Side-chain swaps in a minibinder against RsfS

The binder covered a patch of the ribosomal silencing factor RsfS from Desulfomicrobiaceae where strands carry hydrophobic side chains next to acidic ones, bordered by loops and helical residues. All structures and binding effects described here were computed, not measured.

Target sequence: MENKMQEIVAWLDGKKGQDIVAMDVSGHTSLCDVVILVTALSARHAQAMAEDLGLYFRQHGWPVLGVEGMALGEWVLLDGGDVVVHVFVDEVRQRYNLEGMYAQAPRLWPRP

Starting binder, 63 residues: PAISLEEVIRGLRDHFEKVKSGEIDFEIGRVLLYVFLLIRPEEELPDDVKEEVREFRELLASQ

Structure prediction before any mutation:
Amino acid sequence: MENKMQEIVAWLDGKKGQDIVAMDVSGHTSLCDVVILVTALSARHAQAMAEDLGLYFRQHGWPVLGVEGMALGEWVLLDGGDVVVHVFVDEVRQRYNLEGMYAQAPRLWPRP
Amino acid sequence: PAISLEEVIRGLRDHFEKVKSGEIDFEIGRVLLYVFLLIRPEEELPDDVKEEVREFRELLASQ
Repeated sequence: MENKMQEIVAWLDGKKGQDIVAMDVSGHTSLCDVVILVTALSARHAQAMAEDLGLYFRQHGWPVLGVEGMALGEWVLLDGGDVVVHVFVDEVRQRYNLEGMYAQAPRLWPRP
Repeated sequence: PAISLEEVIRGLRDHFEKVKSGEIDFEIGRVLLYVFLLIRPEEELPDDVKEEVREFRELLASQ
């Protein structure tokens, strides 16, 4: 999991994703282990990054169980099973405050 | 500590009302539904809440 999370974070950074956060949510749910948040520069950037992320997962043999939010591009969720990635425009990220929802979750990235 | 079942139910119901009223876009509504059900799986919800989720999915599918 640690290596997988680090690979995804590095990949998102290479795609110009901003403010990348990874959290260990295994204490909040049994349905996934890691949640990764990233801010896109625009809705178009979020859509492009999410499309490429889905391909990246499949190329590694990682599951893609679901994708939501692609049409609007303001908040795109990619469900990779053990890892879930959220791609937001900044306004939407601030409005819904998932980091606050998971405030008790250990932070995996940036490193504490 | 973990998010309680009661908090998830309250969140779902508030979210459903905001989507129905137009305060939240249907696309954001789909994402939020997914988020809540990743915290507590649908089978763990009381029967009345399961029915509310089913009805909301039908609303989303009609869009």

The binder's second helix lay across this patch, with I28, V31, L32 and V35 around target W75, and Y34 against target E68, L77 and D79. Each trial applied swaps to the reference, the best design up to that point, beginning with the starting binder.

Trial 1. The P1→A + V31→L + Y34→F variant lost much of its predicted affinity and was dropped. Lacking the tyrosine hydroxyl, binder F34 gave up the hydrogen bond to target D79, perhaps leaving that acid covered without a partner. The larger leucine at binder position 31 still met target E68, W75 and L77, while the terminal alanine only grazed target Q104. Either helix swap could have been costly.

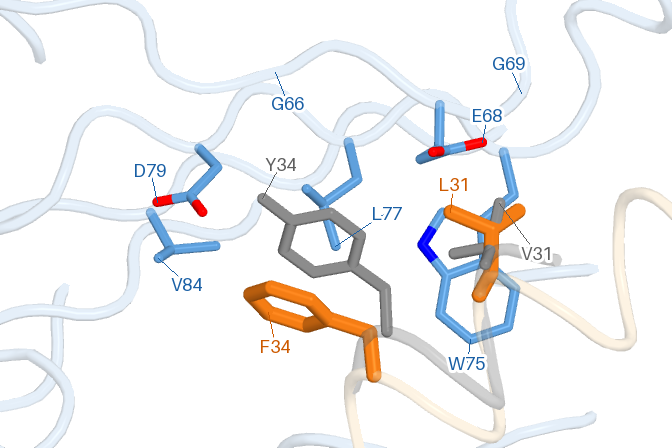
Binder swaps Y34→F and V31→L, with old side chains in gray, new ones in orange and target residues, including E68, W75, L77 and D79, in blue. Throughout, dashed lines are the polar contacts of just the one model drawn; the text counts only contacts that most of the models share.

Trial 2. Introducing E27→D + Y34→R + I39→L raised the predicted affinity, and this design became the reference. Binder R34 formed salt bridges with target E68 and D79 and a hydrogen bond to the backbone of target L65. Binder L39 settled against target M101 and Y102, which isoleucine had only brushed, and binder D27 hydrogen-bonded to the backbone of target A71 and L72. Charge pairing is an appealing explanation, although no swap was tested alone.

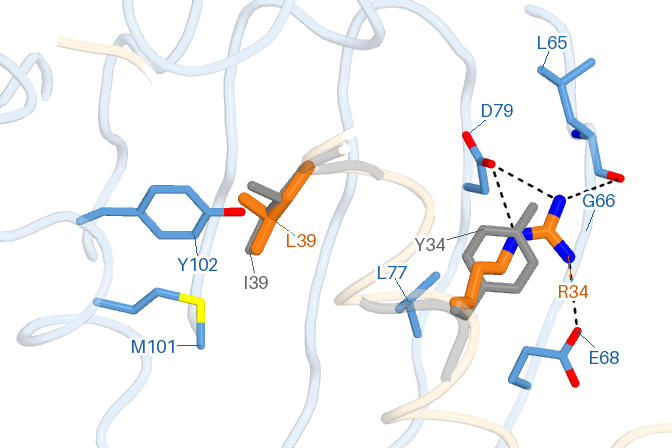
Binder swaps Y34→R and I39→L with target L65, E68, D79, M101 and Y102.

Trial 3. With P1→R + A2→P, modelled binding held about steady, so the reference stayed. Both swaps lay in the binder's N-terminal loop. The arginine only skimmed target H28 and Q104, and the proline sat more loosely against target H28 than alanine had.

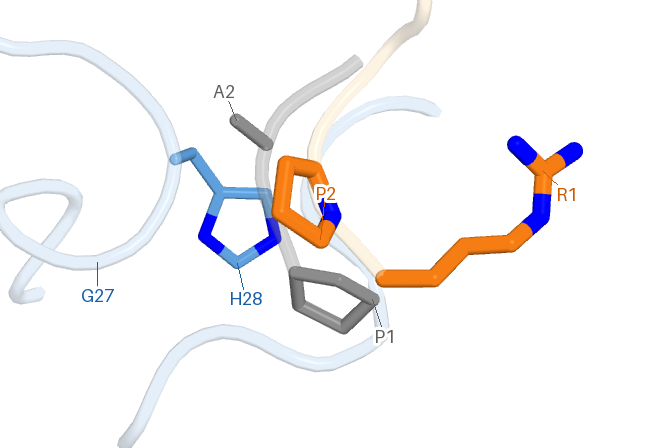
Binder swaps P1→R and A2→P with target G27 and H28.

Trial 4. The predicted interaction between the target and the P1→R + I3→V variant was essentially unaffected, and neither swap was kept. Binder R1 again found no firm partner. Binder position 3 had only glancing contact with target H28 before and after, so shortening it probably sacrificed little.

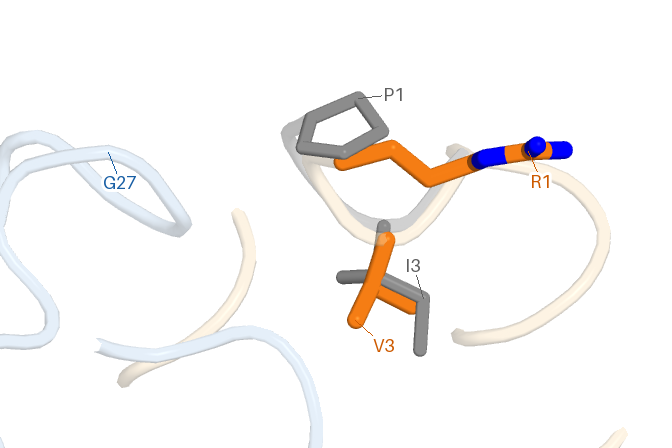
Binder swaps P1→R and I3→V with target G27.

Trial 5. The P1→R + H15→T + R40→Y variant gained predicted affinity and became the reference. Binder R1 now hydrogen-bonded to target Q104, though through a backbone contact. Position 15, in the binder's first helix, had no steady target contact either way, and loop position 40 still just brushed target L31. These contacts do not clearly explain the gain, especially as P1→R had appeared in two neutral trials.

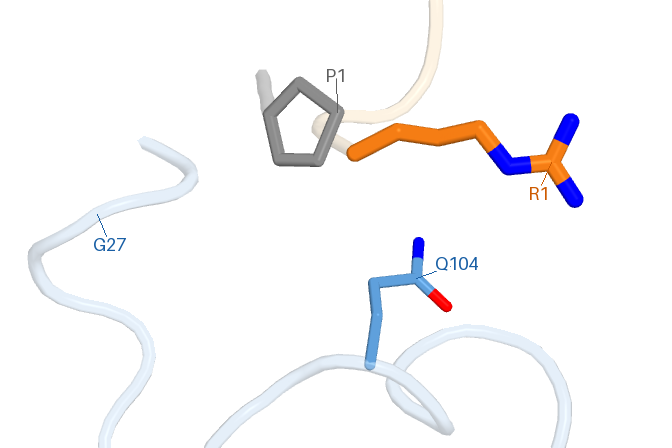
Binder swap P1→R with target G27 and Q104.

Trial 6. Introducing A2→P + I3→V left the predicted affinity about the same, and the reference stood. Proline loosened the contact with target H28, while valine, like isoleucine, hardly reached target M101. This part of the binder seemed to bear little load.

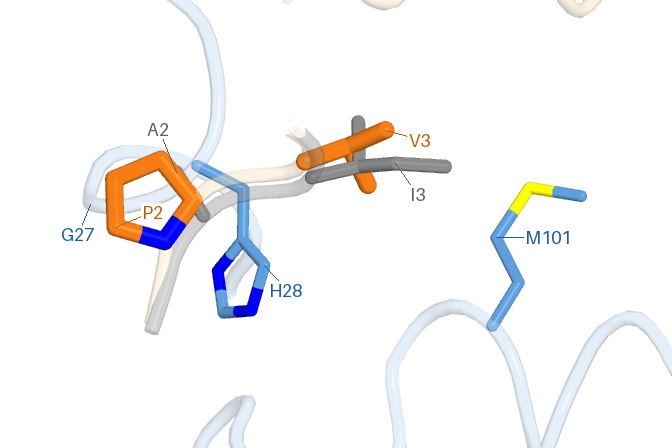
Binder swaps A2→P and I3→V with target G27, H28 and M101.

Trial 7. With A2→G + R30→Y + V35→I, modelled binding dropped sharply, and the swaps were discarded. Binder I35 reached target L77, H86 and L98 as well as W75, binder Y30 leaned on target E68, and the glycine eased away from target H28. Meanwhile binder D27 lost its hydrogen bond to target A71, and binder I28 left target L72. The added bulk may have shifted the helix, so that new contacts came at the expense of old ones.

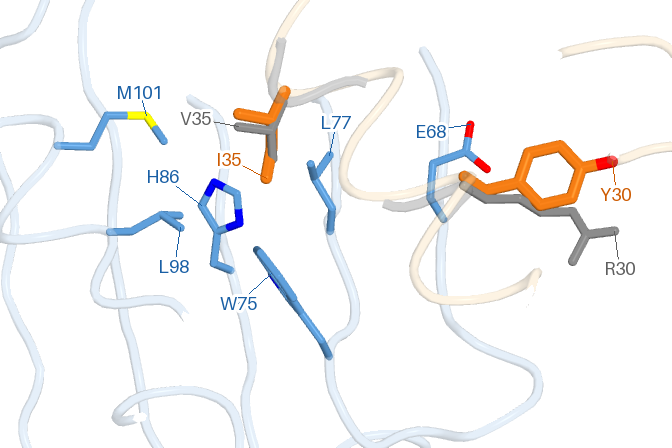
Binder swaps V35→I and R30→Y with target E68, W75, L77, H86 and L98.

Trial 8. The computed interaction between the target and the D27→T + R30→H + L32→V variant suffered, leaving the reference in place. Threonine lacked the aspartate's hydrogen bonds to the backbone of target A71 and L72. The shorter binder V32 kept target W75 but no longer reached Y96, and binder position 30 remained marginal. Lost hydrogen bonds, lost hydrophobic contact or both could have been responsible.

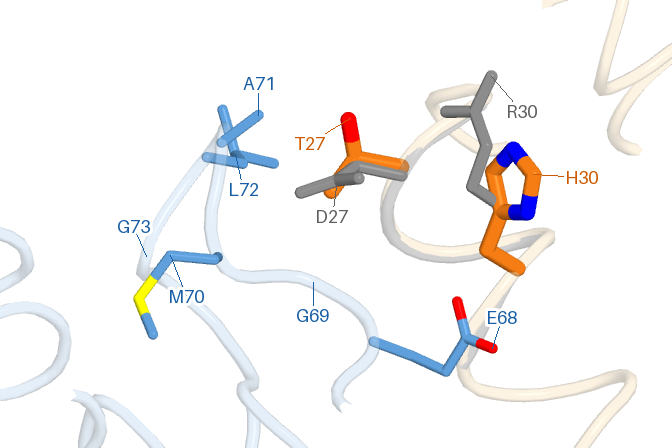
Binder swaps D27→T and R30→H with target E68, G69, A71 and L72.

Trial 9. The D27→V + Y40→V + P41→K variant roughly kept its predicted affinity but was not adopted. Binder V27 rested on target G69 and L72 without the aspartate's hydrogen bonds, while binder positions 40 and 41 met target L31 as before. Unless the other swaps compensated, those bonds were dispensable, which points tentatively to L32→V as the liability in trial 8.

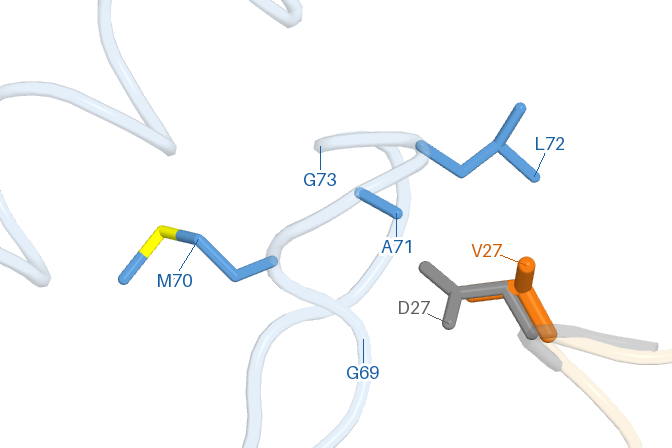
Binder swap D27→V with target G69, M70, A71 and L72.

Trial 10. Introducing R1→T + D25→M + V31→Y greatly lowered the predicted affinity, and the variant was set aside. It could not be placed reliably on the target, so its contacts are unknown. In the reference, binder V31 nestled among target E68, W75 and L77, where a tyrosine ring plausibly had no room. Binder R1 and D25 had lain toward the edges, at target Q104 and L72.

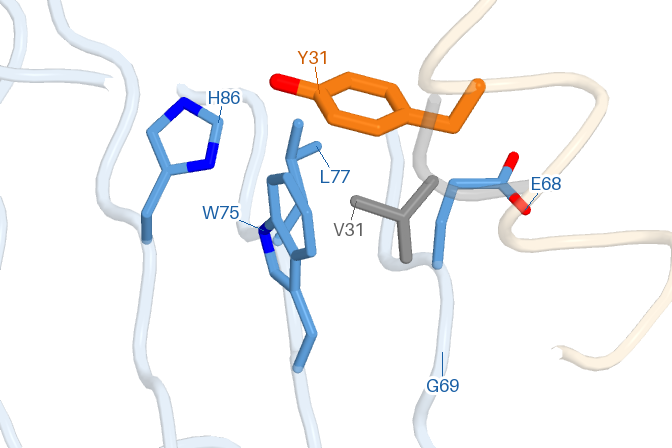
Binder swap V31→Y with target E68, W75, L77 and H86.

Trial 11. With A2→P + F26→P, modelled binding stayed about level, and the reference was retained. Binder P2 again made only light contact with target G27 and H28. Binder position 26 had no lasting target contact in either form, and its place at the start of the second helix may explain why proline was tolerated.

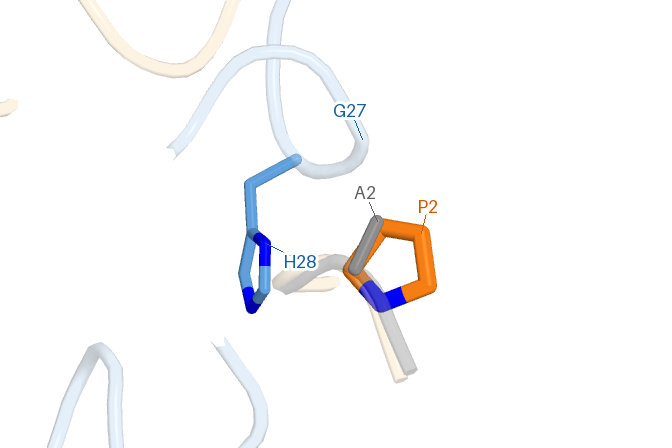
Binder swap A2→P with target G27 and H28.

Trial 12. The predicted interaction between the target and the R30→E + V31→I + L38→I variant suffered badly, and nothing was carried forward. Binder E30 put a negative charge close to target E68. Binder I31 kept valine's neighbours, but binder I38 traded target V84 and a backbone hydrogen bond to T29 for contact with target V25, T29, L31 and Y102. Binder D27 also lost its hydrogen bonds. Charge repulsion and poorly fitting branched side chains may both have contributed.

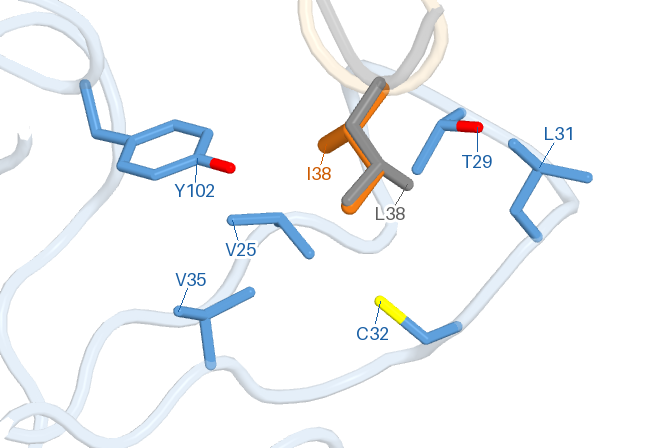
Binder swap L38→I, with the old binder laid onto the new pose, beside target V25, T29, L31 and Y102.

Trial 13. The L38→M + L39→T + P41→V variant lost a great deal of predicted affinity and was rejected. The small, polar binder T39 gave up leucine's packing against target M101 and Y102, a likely cost. Binder M38 kept its partners and extended to target L77 and D79, possibly crowding the site used by binder R34. Binder V41 met target L31, as proline had.

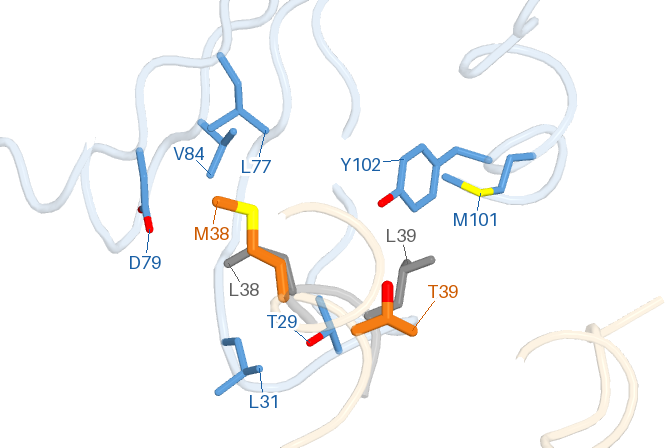
Binder swaps L38→M and L39→T with target T29, D79, V84, M101 and Y102.

Trial 14. Introducing D27→E + V31→A lowered the predicted affinity steeply, so the reference remained. Glutamate preserved the aspartate's contacts, including its hydrogen bonds. Binder A31, however, kept only target W75, losing E68 and L77, and binder I28 slipped off target L72. An underfilled space at binder position 31 is the more likely cause.

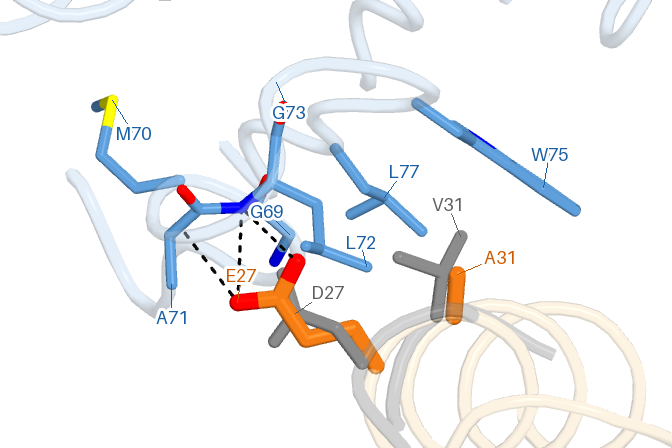
Binder swaps D27→E and V31→A with target A71, L72, W75 and L77.

Trial 15. With A2→P + P41→A, modelled binding rose, and this design became the reference. Binder P2 now lay against target Q104 as well as H28, while binder A41 maintained the contact with target L31. A2→P had brought no gain in other combinations, so P41→A or the pairing may have mattered. Removing proline could have relaxed the loop after the helix, but the contacts do not settle this.

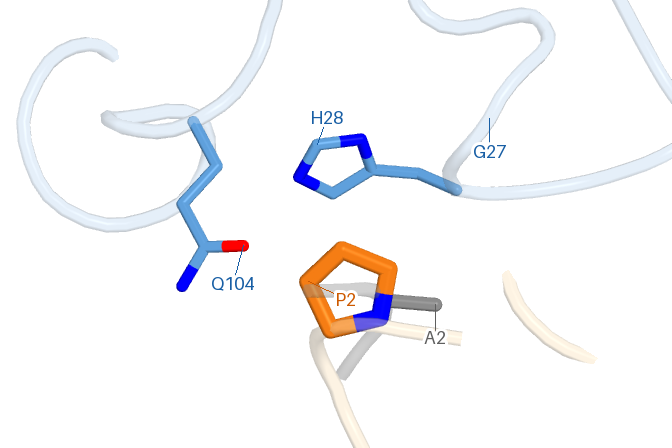
Binder swap A2→P with target G27, H28 and Q104.

Trial 16. The computed interaction between the target and the R1→N + V31→I + L39→F variant suffered heavily, and the reference was kept. Binder N1 remained peripheral, and binder F39 held target M101 and Y102 but lost a backbone hydrogen bond to target T29. Binder I31 touched the same residues as valine, yet binder D27 left target A71 and came close to the like charge of target E68. The larger side chains may have nudged the helix out of place.

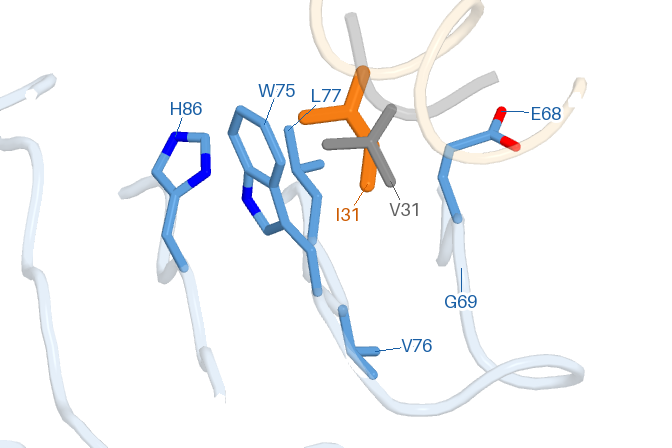
Binder swap V31→I with target E68, W75, L77 and H86.

The best design overall came from trial 15 and was predicted to bind far better than the starting binder, with a confidently modelled interface. It carried P1→R + A2→P + H15→T + E27→D + Y34→R + I39→L + R40→Y + P41→A.

Final binder: RPISLEEVIRGLRDTFEKVKSGEIDFDIGRVLLRVFLLLYAEEELPDDVKEEVREFRELLASQ

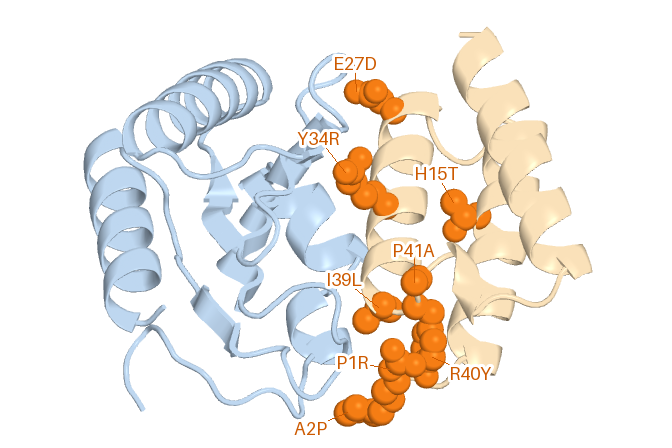
The whole final complex, with the target pale blue, the binder pale orange and side chains that differ from the start as orange spheres.

Because swaps always came in groups, the preferences at single positions are inferences. The predictions favored a second helix with closely fitted hydrophobic side chains: binder I28 and L32 against target W75 and Y96, binder V31 and V35 over target W75, binder L38 at target V84, and binder L39 at target M101 and Y102. Valine looked especially well suited to binder position 31, since every variant with a larger or smaller residue there fared far worse.

Among polar contacts, the predictions favored arginine at binder position 34, paired with target E68 and D79. Aspartate suited binder position 27, beside the backbone of target A71 and L72, though valine was tolerated. The binder's N-terminal loop and positions 40 and 41 were more forgiving. The predictions argued against added bulk at binder positions 31 and 35, shorter side chains at 32 and 39, replacing leucine at 38, and bringing negative charge close to target E68.